Mutating an antibody Fv against a bacterial molybdopterin synthase sulfur carrier subunit

The target, a bacterial molybdopterin synthase sulfur carrier subunit, had this sequence: MADIEVRTYATLLKYLPGLDLKEGKKISAKEGLTIQGLLHQLGIPEKETKIIIVNGVHAELSCLLKDGDRVAIFPPVAGGAS

The starting heavy and light variable domains were: VH: EVKLVESGGGLVQPGGSLKLSCAASGITISSYNMSWVRQTPEKRLEWVAYISDDGSKIYYPDTVKGRFTISRDNAKNSLYLQMSSLRSEDTAMYYCARNSDDWFPWDAMDVWGAGTTVTVSS VL: DIQMTQSPSSLSASLGGKVTITCKASQDIRKTLAWYQHKPGKGPRLLIQYALVLEPDIPSRFTGSGSGRDYSFSISNLEPEDIAIYYCLQGGNPSTFGGGTQLEIK

Here is the predicted structure of the unmutated complex.
């Protein structure tokens, strides 16, 4: 099991209710979980995401997650849809 | 409304010192990493200092290392830049900036002040 | 240190038109790149981060793209308010800016 932190932005906030203002939501994940698998586990449609940042750098959906990873998930417009 | 207001700029001779201040309002800066960035007369932007939210990590580029000191006083909601051994190439508009995300160091800066001018001239 | 080469240094275009500005990094920066607009008398304004993520309240006529070392920024349907200097920034230790692009509109 790996413990990761996930933060969503803008329109994706609805998929992580109760998200801490300073810290991400802590998620326990089985070994070998990919970013694609994480999105499915959280119920986040891939089409609503534009870029996913793991530990400060862009990561592909096939990227394997490991213990201590910080995952930031951005929509096509990071709150600028107004 | 989030605001950053710089002060303390002015005219100084080479070799002199100045201390810049940045007062924040509308946010509590203790939650954010902070930076100083300058714009030269040639309109180039240069990062000149970074300090983490708790002050435990501080970075400078080689161009100012040893001459500039960034500090913060989270209780006063303020950021500072102590500049010493000033040179003509330090002439610039100096901006205080908030890094956009406390999660990743070196993230973009999403809130900026309007700047304070430092002129180093005989 | 990562160097950013921004092109062109200045640009003139017509209202309603489109312009493209590029930044090339000296090494792969994995989309850790931001674009800024800077107008006189104000602080820079963050437009785009992570190469392609538009900030809140920024019109969709601003777009970013690229990967690796090569990044592009475009403004379509140019408006008079777009007159500014534009900069890229790579996020890293240390962070470095491109040289800037002055945009003029006729």

Numbering is sequential along each chain. The site spanned target strand residues, including R7, Y9, I51, I53, R70 and F74, and loops at target L21–G24, N55–H58 and P75–A81. In the heavy chain's CDR-H3, D101 and D102 formed salt bridges with target R7, while W103 and F104 packed against the strands. The light chain's CDR-L1 lay along target V57 and H58, and its CDR-L2 covered target I51, I53 and F74.

All structures and all rises or falls in binding were computed, and none was checked by experiment. Each trial was built on and compared with the incumbent, the best design up to that point.

Trial 1 made light T32V, and computed binding went up. Both side chains packed against target V57. Valine has nearly threonine's shape but carries a methyl in place of the hydroxyl, which probably suited this nonpolar neighbour better. The variant became the incumbent.

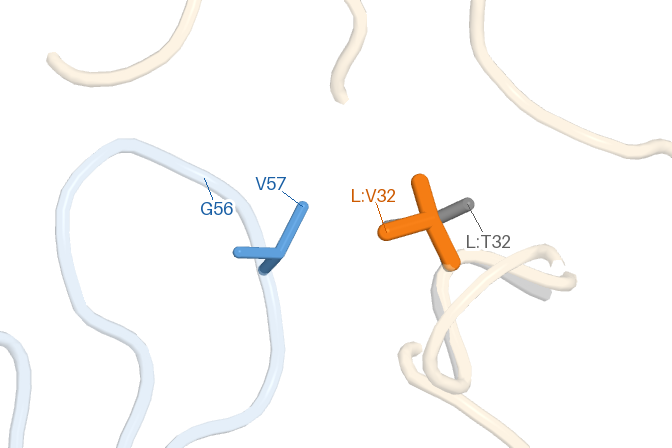
Light T32V beside target G56 and V57, with the old side chain gray, the new one orange and target residues blue. Only one of the repeated predictions is pictured each time, with dashes for its possible hydrogen bonds; some don't hold up in repeat predictions, and the text doesn't count them.

Light G92R, in trial 2, raised computed binding. Glycine at this CDR-L3 position had made no lasting contact, whereas arginine reached target V57. Arginine's long hydrocarbon stem can cover a nonpolar group while its charge stays in water, a plausible source of the gain. The starting salt bridge between heavy D102 and target K22 also reappeared. The mutation was kept.

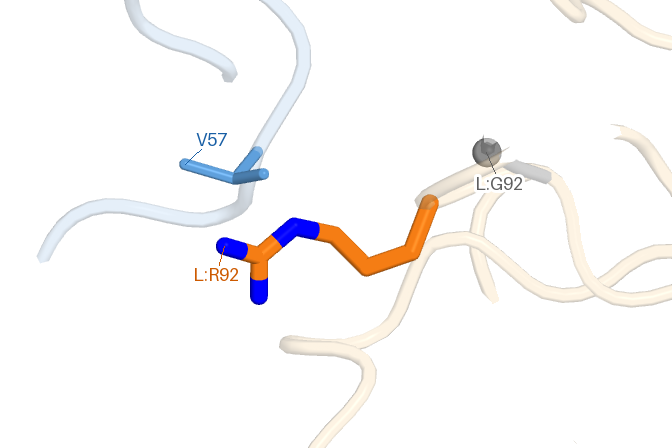
Light G92R with target V57.

Trial 3 tested heavy S31D, and computed binding held level. An acid near target K22 might seem attractive, but this CDR-H1 position only grazed the lysine before and after. Light P56 picked up a contact with target A78, to no evident benefit, and the incumbent stayed.

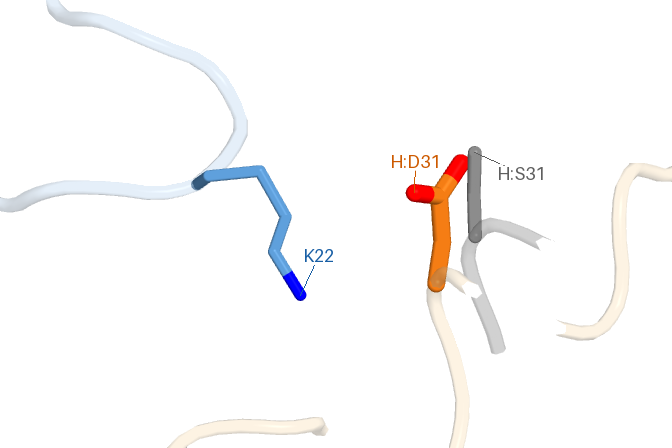
Heavy S31D with target K22.

With heavy D102P in trial 4, computed binding was essentially unchanged. The aspartate had paired with target R7 and K22; proline instead packed against target L21 and K22, and heavy D101 lost its own salt bridge to R7. The new packing may have offset the lost charge pairs, which are often worth little when exposed to water. The variant was not adopted.

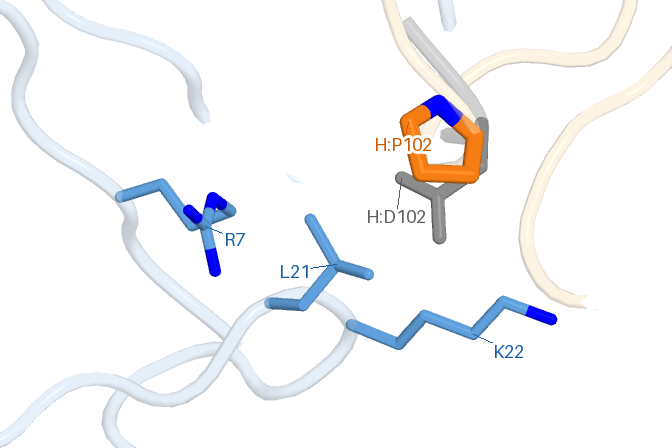
Heavy D102P with target R7, L21 and K22.

In trial 5, light Y50A sent computed binding sharply down. The tyrosine had rested on target I51, I53 and F74, and with alanine the complex could not be modelled reliably. Removing the ring presumably left this hydrophobic patch uncovered. The tyrosine stayed.

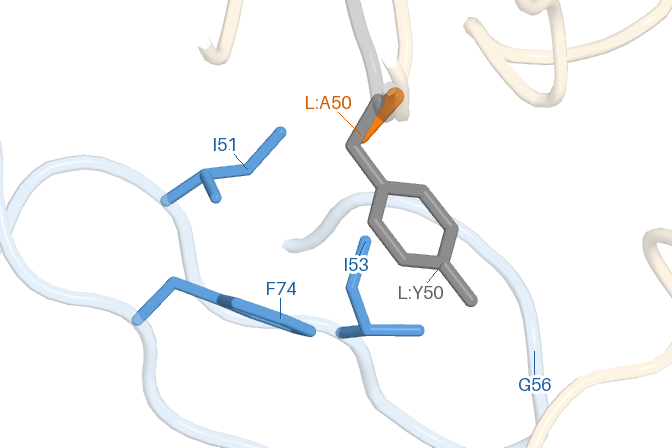
Light Y50A with target I51, I53, G56 and F74.

Trial 6 combined heavy D101H + heavy D102L + light R30Q + light Y50F, and computed binding went down. Heavy H101 only brushed target R7 and Y9, where aspartate had made a salt bridge and a hydrogen bond, and heavy L102 found no stable partner. Light Q30 kept the main-chain hydrogen bond with target H58 but lost arginine's additional bond to that backbone. Light F50 held target I53 and F74 but not I51, and heavy W103 slipped off target E5. With losses at every mutated position, no single mutation could be blamed, and all were discarded.

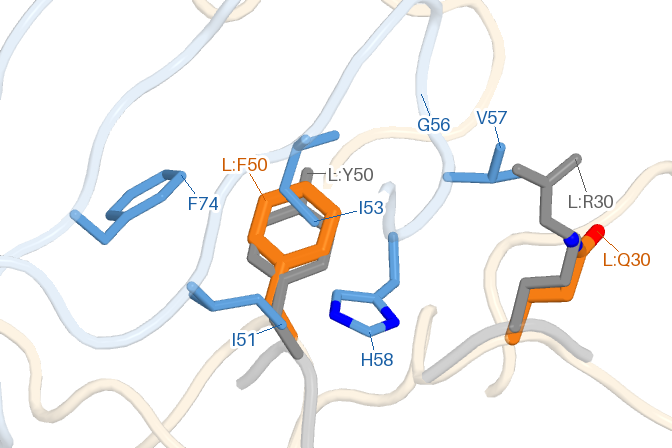
Light Y50F + light R30Q with target I51, I53, G56, V57, H58 and F74.

Heavy D107R + heavy M109F + light V53I + light L54F made up trial 7, and computed binding rose. Heavy R107 packed against target G56 and hydrogen bonded to its backbone, which the shorter aspartate had not reached. Heavy position 109 stayed clear of the target. Light I53 extended valine's contact with target F74 to K50, I51, P76 and A78, although light L52 let go of I51. Light F54 still touched target V77 and now made main-chain hydrogen bonds with P76 and A78. Any of these could have contributed, and the whole set entered the incumbent.

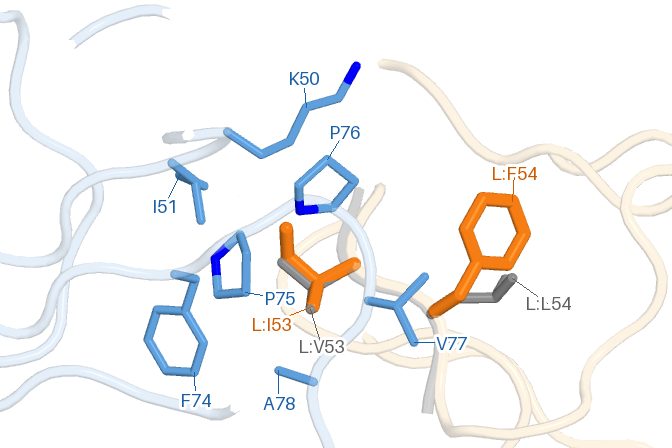
Light V53I + light L54F with target K50, I51, F74 and P75–A78.

Trial 8 applied heavy S31D to this incumbent and left computed binding about where it was. The aspartate now packed against target K22 but formed no salt bridge, so proximity to an opposite charge apparently was not enough. Serine was retained.

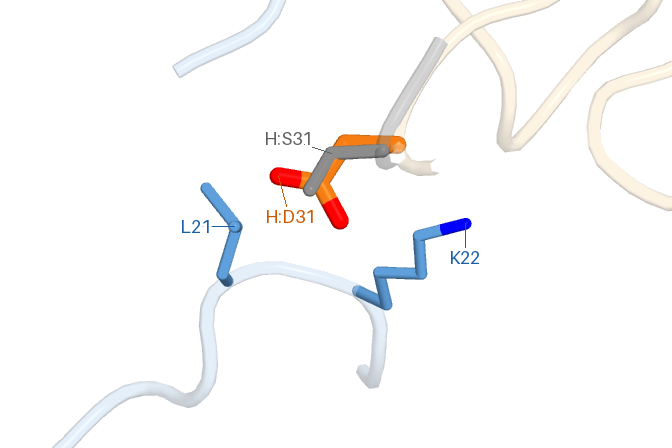
Heavy S31D with target L21 and K22.

For heavy D110I + light Y50I + light I53F + light F54W, in trial 9, computed binding fell steeply. No dependable binding arrangement emerged, so the new contacts were unknown. Heavy D110 had only skimmed target G80 and A81, but the three light residues had covered much of the hydrophobic surface from target I51 to A78. Losing the ring at light 50 was a reasonable suspect given trial 5, though the bulkier residues at light 53 and 54 might also have crowded the interface. The set was rejected.

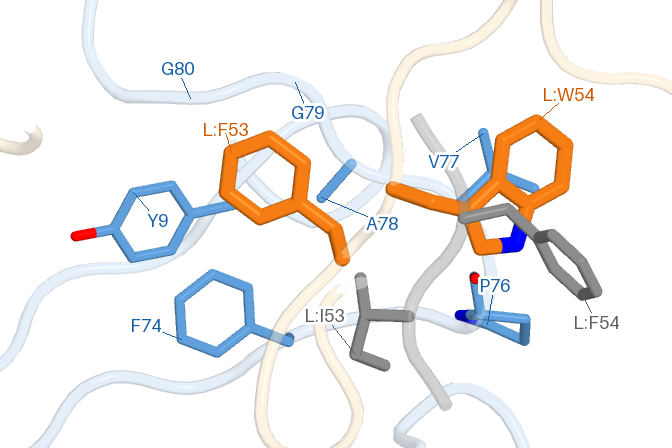
Light I53F + light F54W laid onto the earlier design's pose, with target Y9, F74 and P76–G80.

Trial 10 brought heavy F104N + light R30K + light F54L + light E55Q, which lowered computed binding. Heavy F104 had packed among target I53, N55, G56, R70 and A72; asparagine offered only a hydrogen bond to the G56 backbone. Heavy R107 lost its hold on G56, and heavy W103 its backbone bond to target R70, while light P56 gained contact with target A78. Light K30 lacked arginine's extra bond to target H58, and light Q55 remained peripheral. Light L54 preserved the main-chain bonds with target P76 and A78, so these did not require phenylalanine. The lost ring at heavy 104 was the likeliest cause, though it was not tested alone. The incumbent stood.

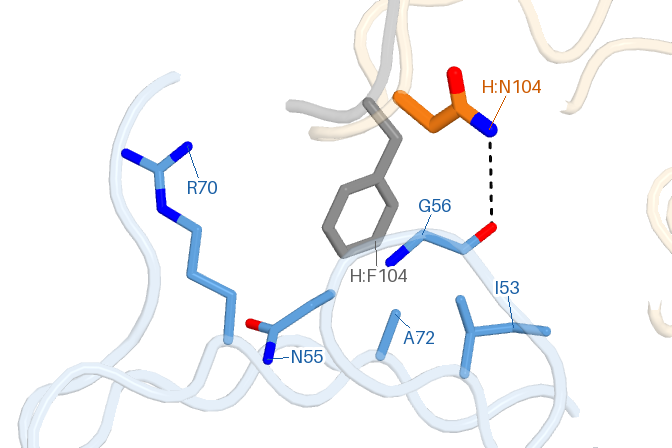
Heavy F104N with target I53, N55, G56, R70 and A72.

Heavy R107I followed in trial 11, and computed binding went down. Isoleucine's side chain cannot donate a hydrogen bond, and it scarcely reached target G56. Heavy W103 also lost its backbone bond to target R70 and its packing on V71. This single mutation suggested that the arginine both gripped the target and helped seat CDR-H3, and R107 remained.

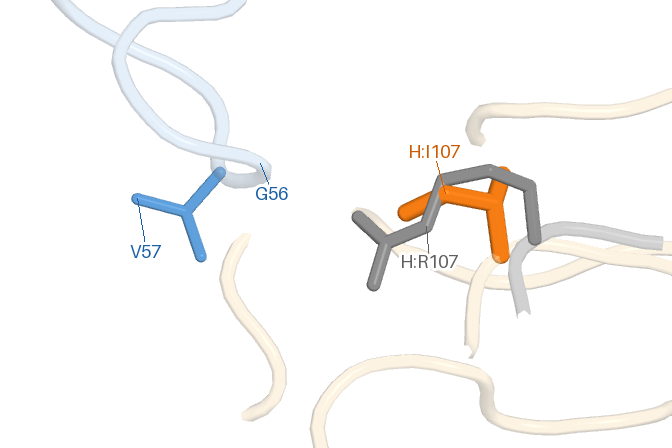
Heavy R107I with target G56 and V57.

Trial 12, heavy S31D + heavy S100A + light K31F + light I53V, produced no clear shift in computed binding. Heavy D31 again grazed target K22, and heavy A100 gave up a faint contact with target G80 and A81. Light F31 covered target I51 and H58, as lysine had. Light V53 retreated to target F74 and A78, and heavy W103 lost its backbone bond to target R70. Either these losses were cheap or another mutation compensated, a reason not to credit isoleucine alone for trial 7. Nothing was carried forward.

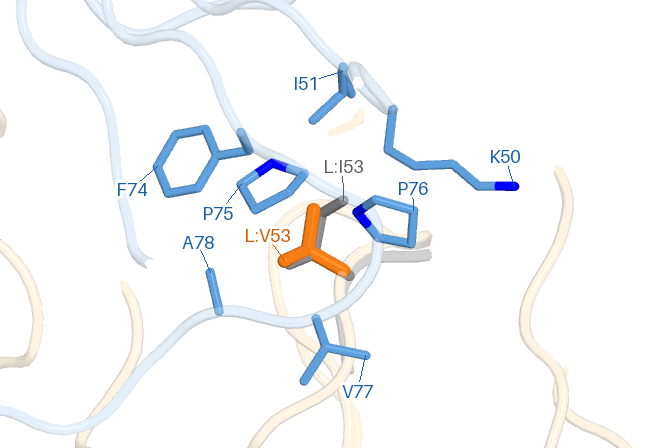
Light I53V with target K50, I51, F74 and P75–A78.

Light Y50E, in trial 13, drove computed binding far down. As with alanine, the model found no trustworthy placement for the antibody. Glutamate removed the ring and offered a charge to target I51, I53 and F74, reinforcing the inference that this patch needed a broad aromatic cover. The incumbent was unchanged.

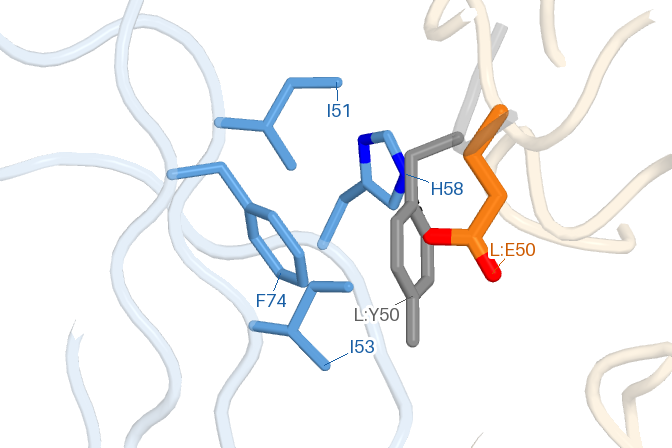
Light Y50E with target I51, I53, H58 and F74.

Trial 14 made light E55Q, and computed binding stayed flat. Glutamate had lightly touched target V77–G80, whereas glutamine hydrogen bonded to the A78 backbone. A bond at the interface's edge competes with water, which may explain why it bought nothing. The mutation was dropped.

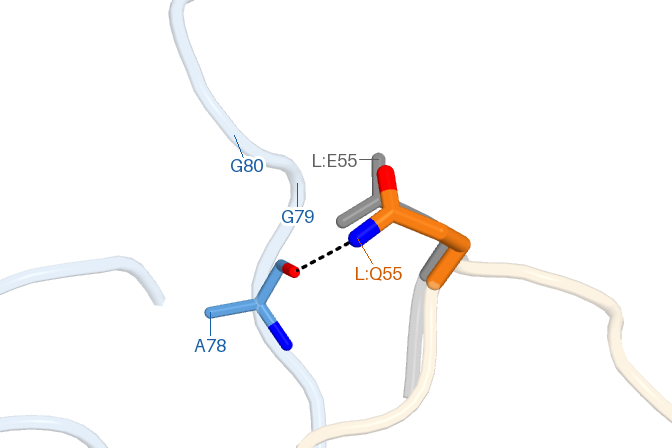
Light E55Q with target A78, G79 and G80.

After heavy R98L in trial 15, computed binding went down heavily. The arginine had hardly touched target A81 and leucine made no stable contact, so direct contacts did not explain the fall. Further along the loop, however, heavy W103 lost its backbone bond to target R70 and heavy F104 left target A72. An arginine at the base of CDR-H3 often braces that loop, and probably did so here. It was retained.

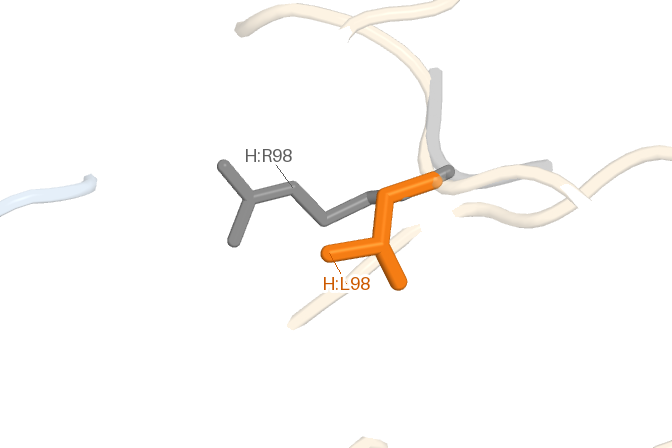
Heavy R98L, with the old binder laid onto the new pose and no target residue close enough to be drawn.

Trial 16 returned to heavy D102P, and computed binding went up. Proline packed against target L21, at the cost of the aspartate's salt bridge with target K22 and that of heavy D101 with target R7. Unlike in trial 4, D102 had no bridge to R7 to surrender, so the trade may have been cheaper. Proline's rigidity might also have suited the loop better once heavy R107 was present. The variant became the incumbent.

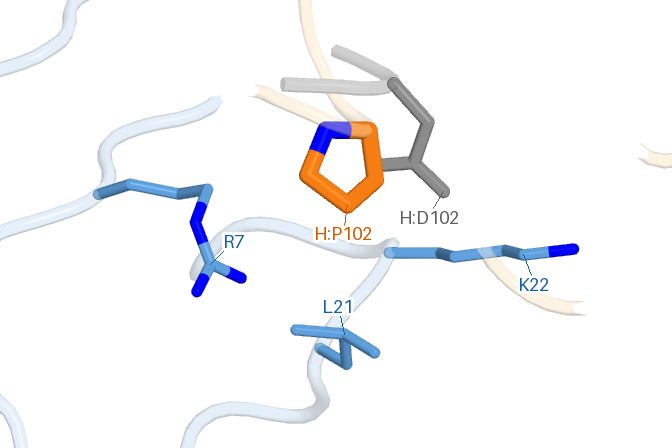
Heavy D102P with target R7, L21 and K22.

That design was the best overall, with a confidently modelled interface and computed binding far above the start. It carried heavy D102P + heavy D107R + heavy M109F + light T32V + light V53I + light L54F + light G92R.

Its sequences were: VH: EVKLVESGGGLVQPGGSLKLSCAASGITISSYNMSWVRQTPEKRLEWVAYISDDGSKIYYPDTVKGRFTISRDNAKNSLYLQMSSLRSEDTAMYYCARNSDPWFPWRAFDVWGAGTTVTVSS VL: DIQMTQSPSSLSASLGGKVTITCKASQDIRKVLAWYQHKPGKGPRLLIQYALIFEPDIPSRFTGSGSGRDYSFSISNLEPEDIAIYYCLQGRNPSTFGGGTQLEIK

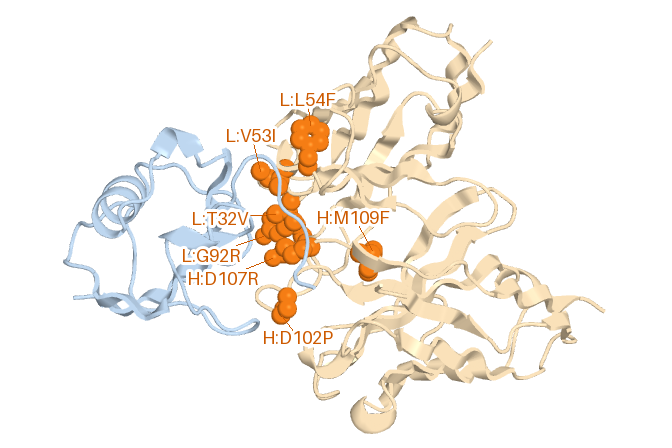
The final complex, with the target pale blue, the binder pale orange and side chains that differ from the start as orange spheres.

For this target, the predictions favored aromatic cover of the strands: tyrosine at light 50 over target I51, I53 and F74, phenylalanine at heavy 104 beside target I53 and A72, and the never-mutated heavy W103 between target R7 and R70. Around that core they favored valine at light 32 and arginine at light 92 against target V57, and a medium aliphatic residue at light 53 on target F74. The target's exposed backbone was met by heavy R107 at G56, light R30 at H58 and the main chain of light 54 at P76 and A78. Heavy R98 appeared to be needed as a support, and proline at heavy 102 helped only in the later background.

The predictions argued against small or acidic residues at light 50, leucine at heavy 98, isoleucine at heavy 107 and, less certainly, a small polar residue at heavy 104. They gave no reward for an acid at heavy 31 or an extra hydrogen bond from light 55, and the salt bridges to target R7 were dispensable.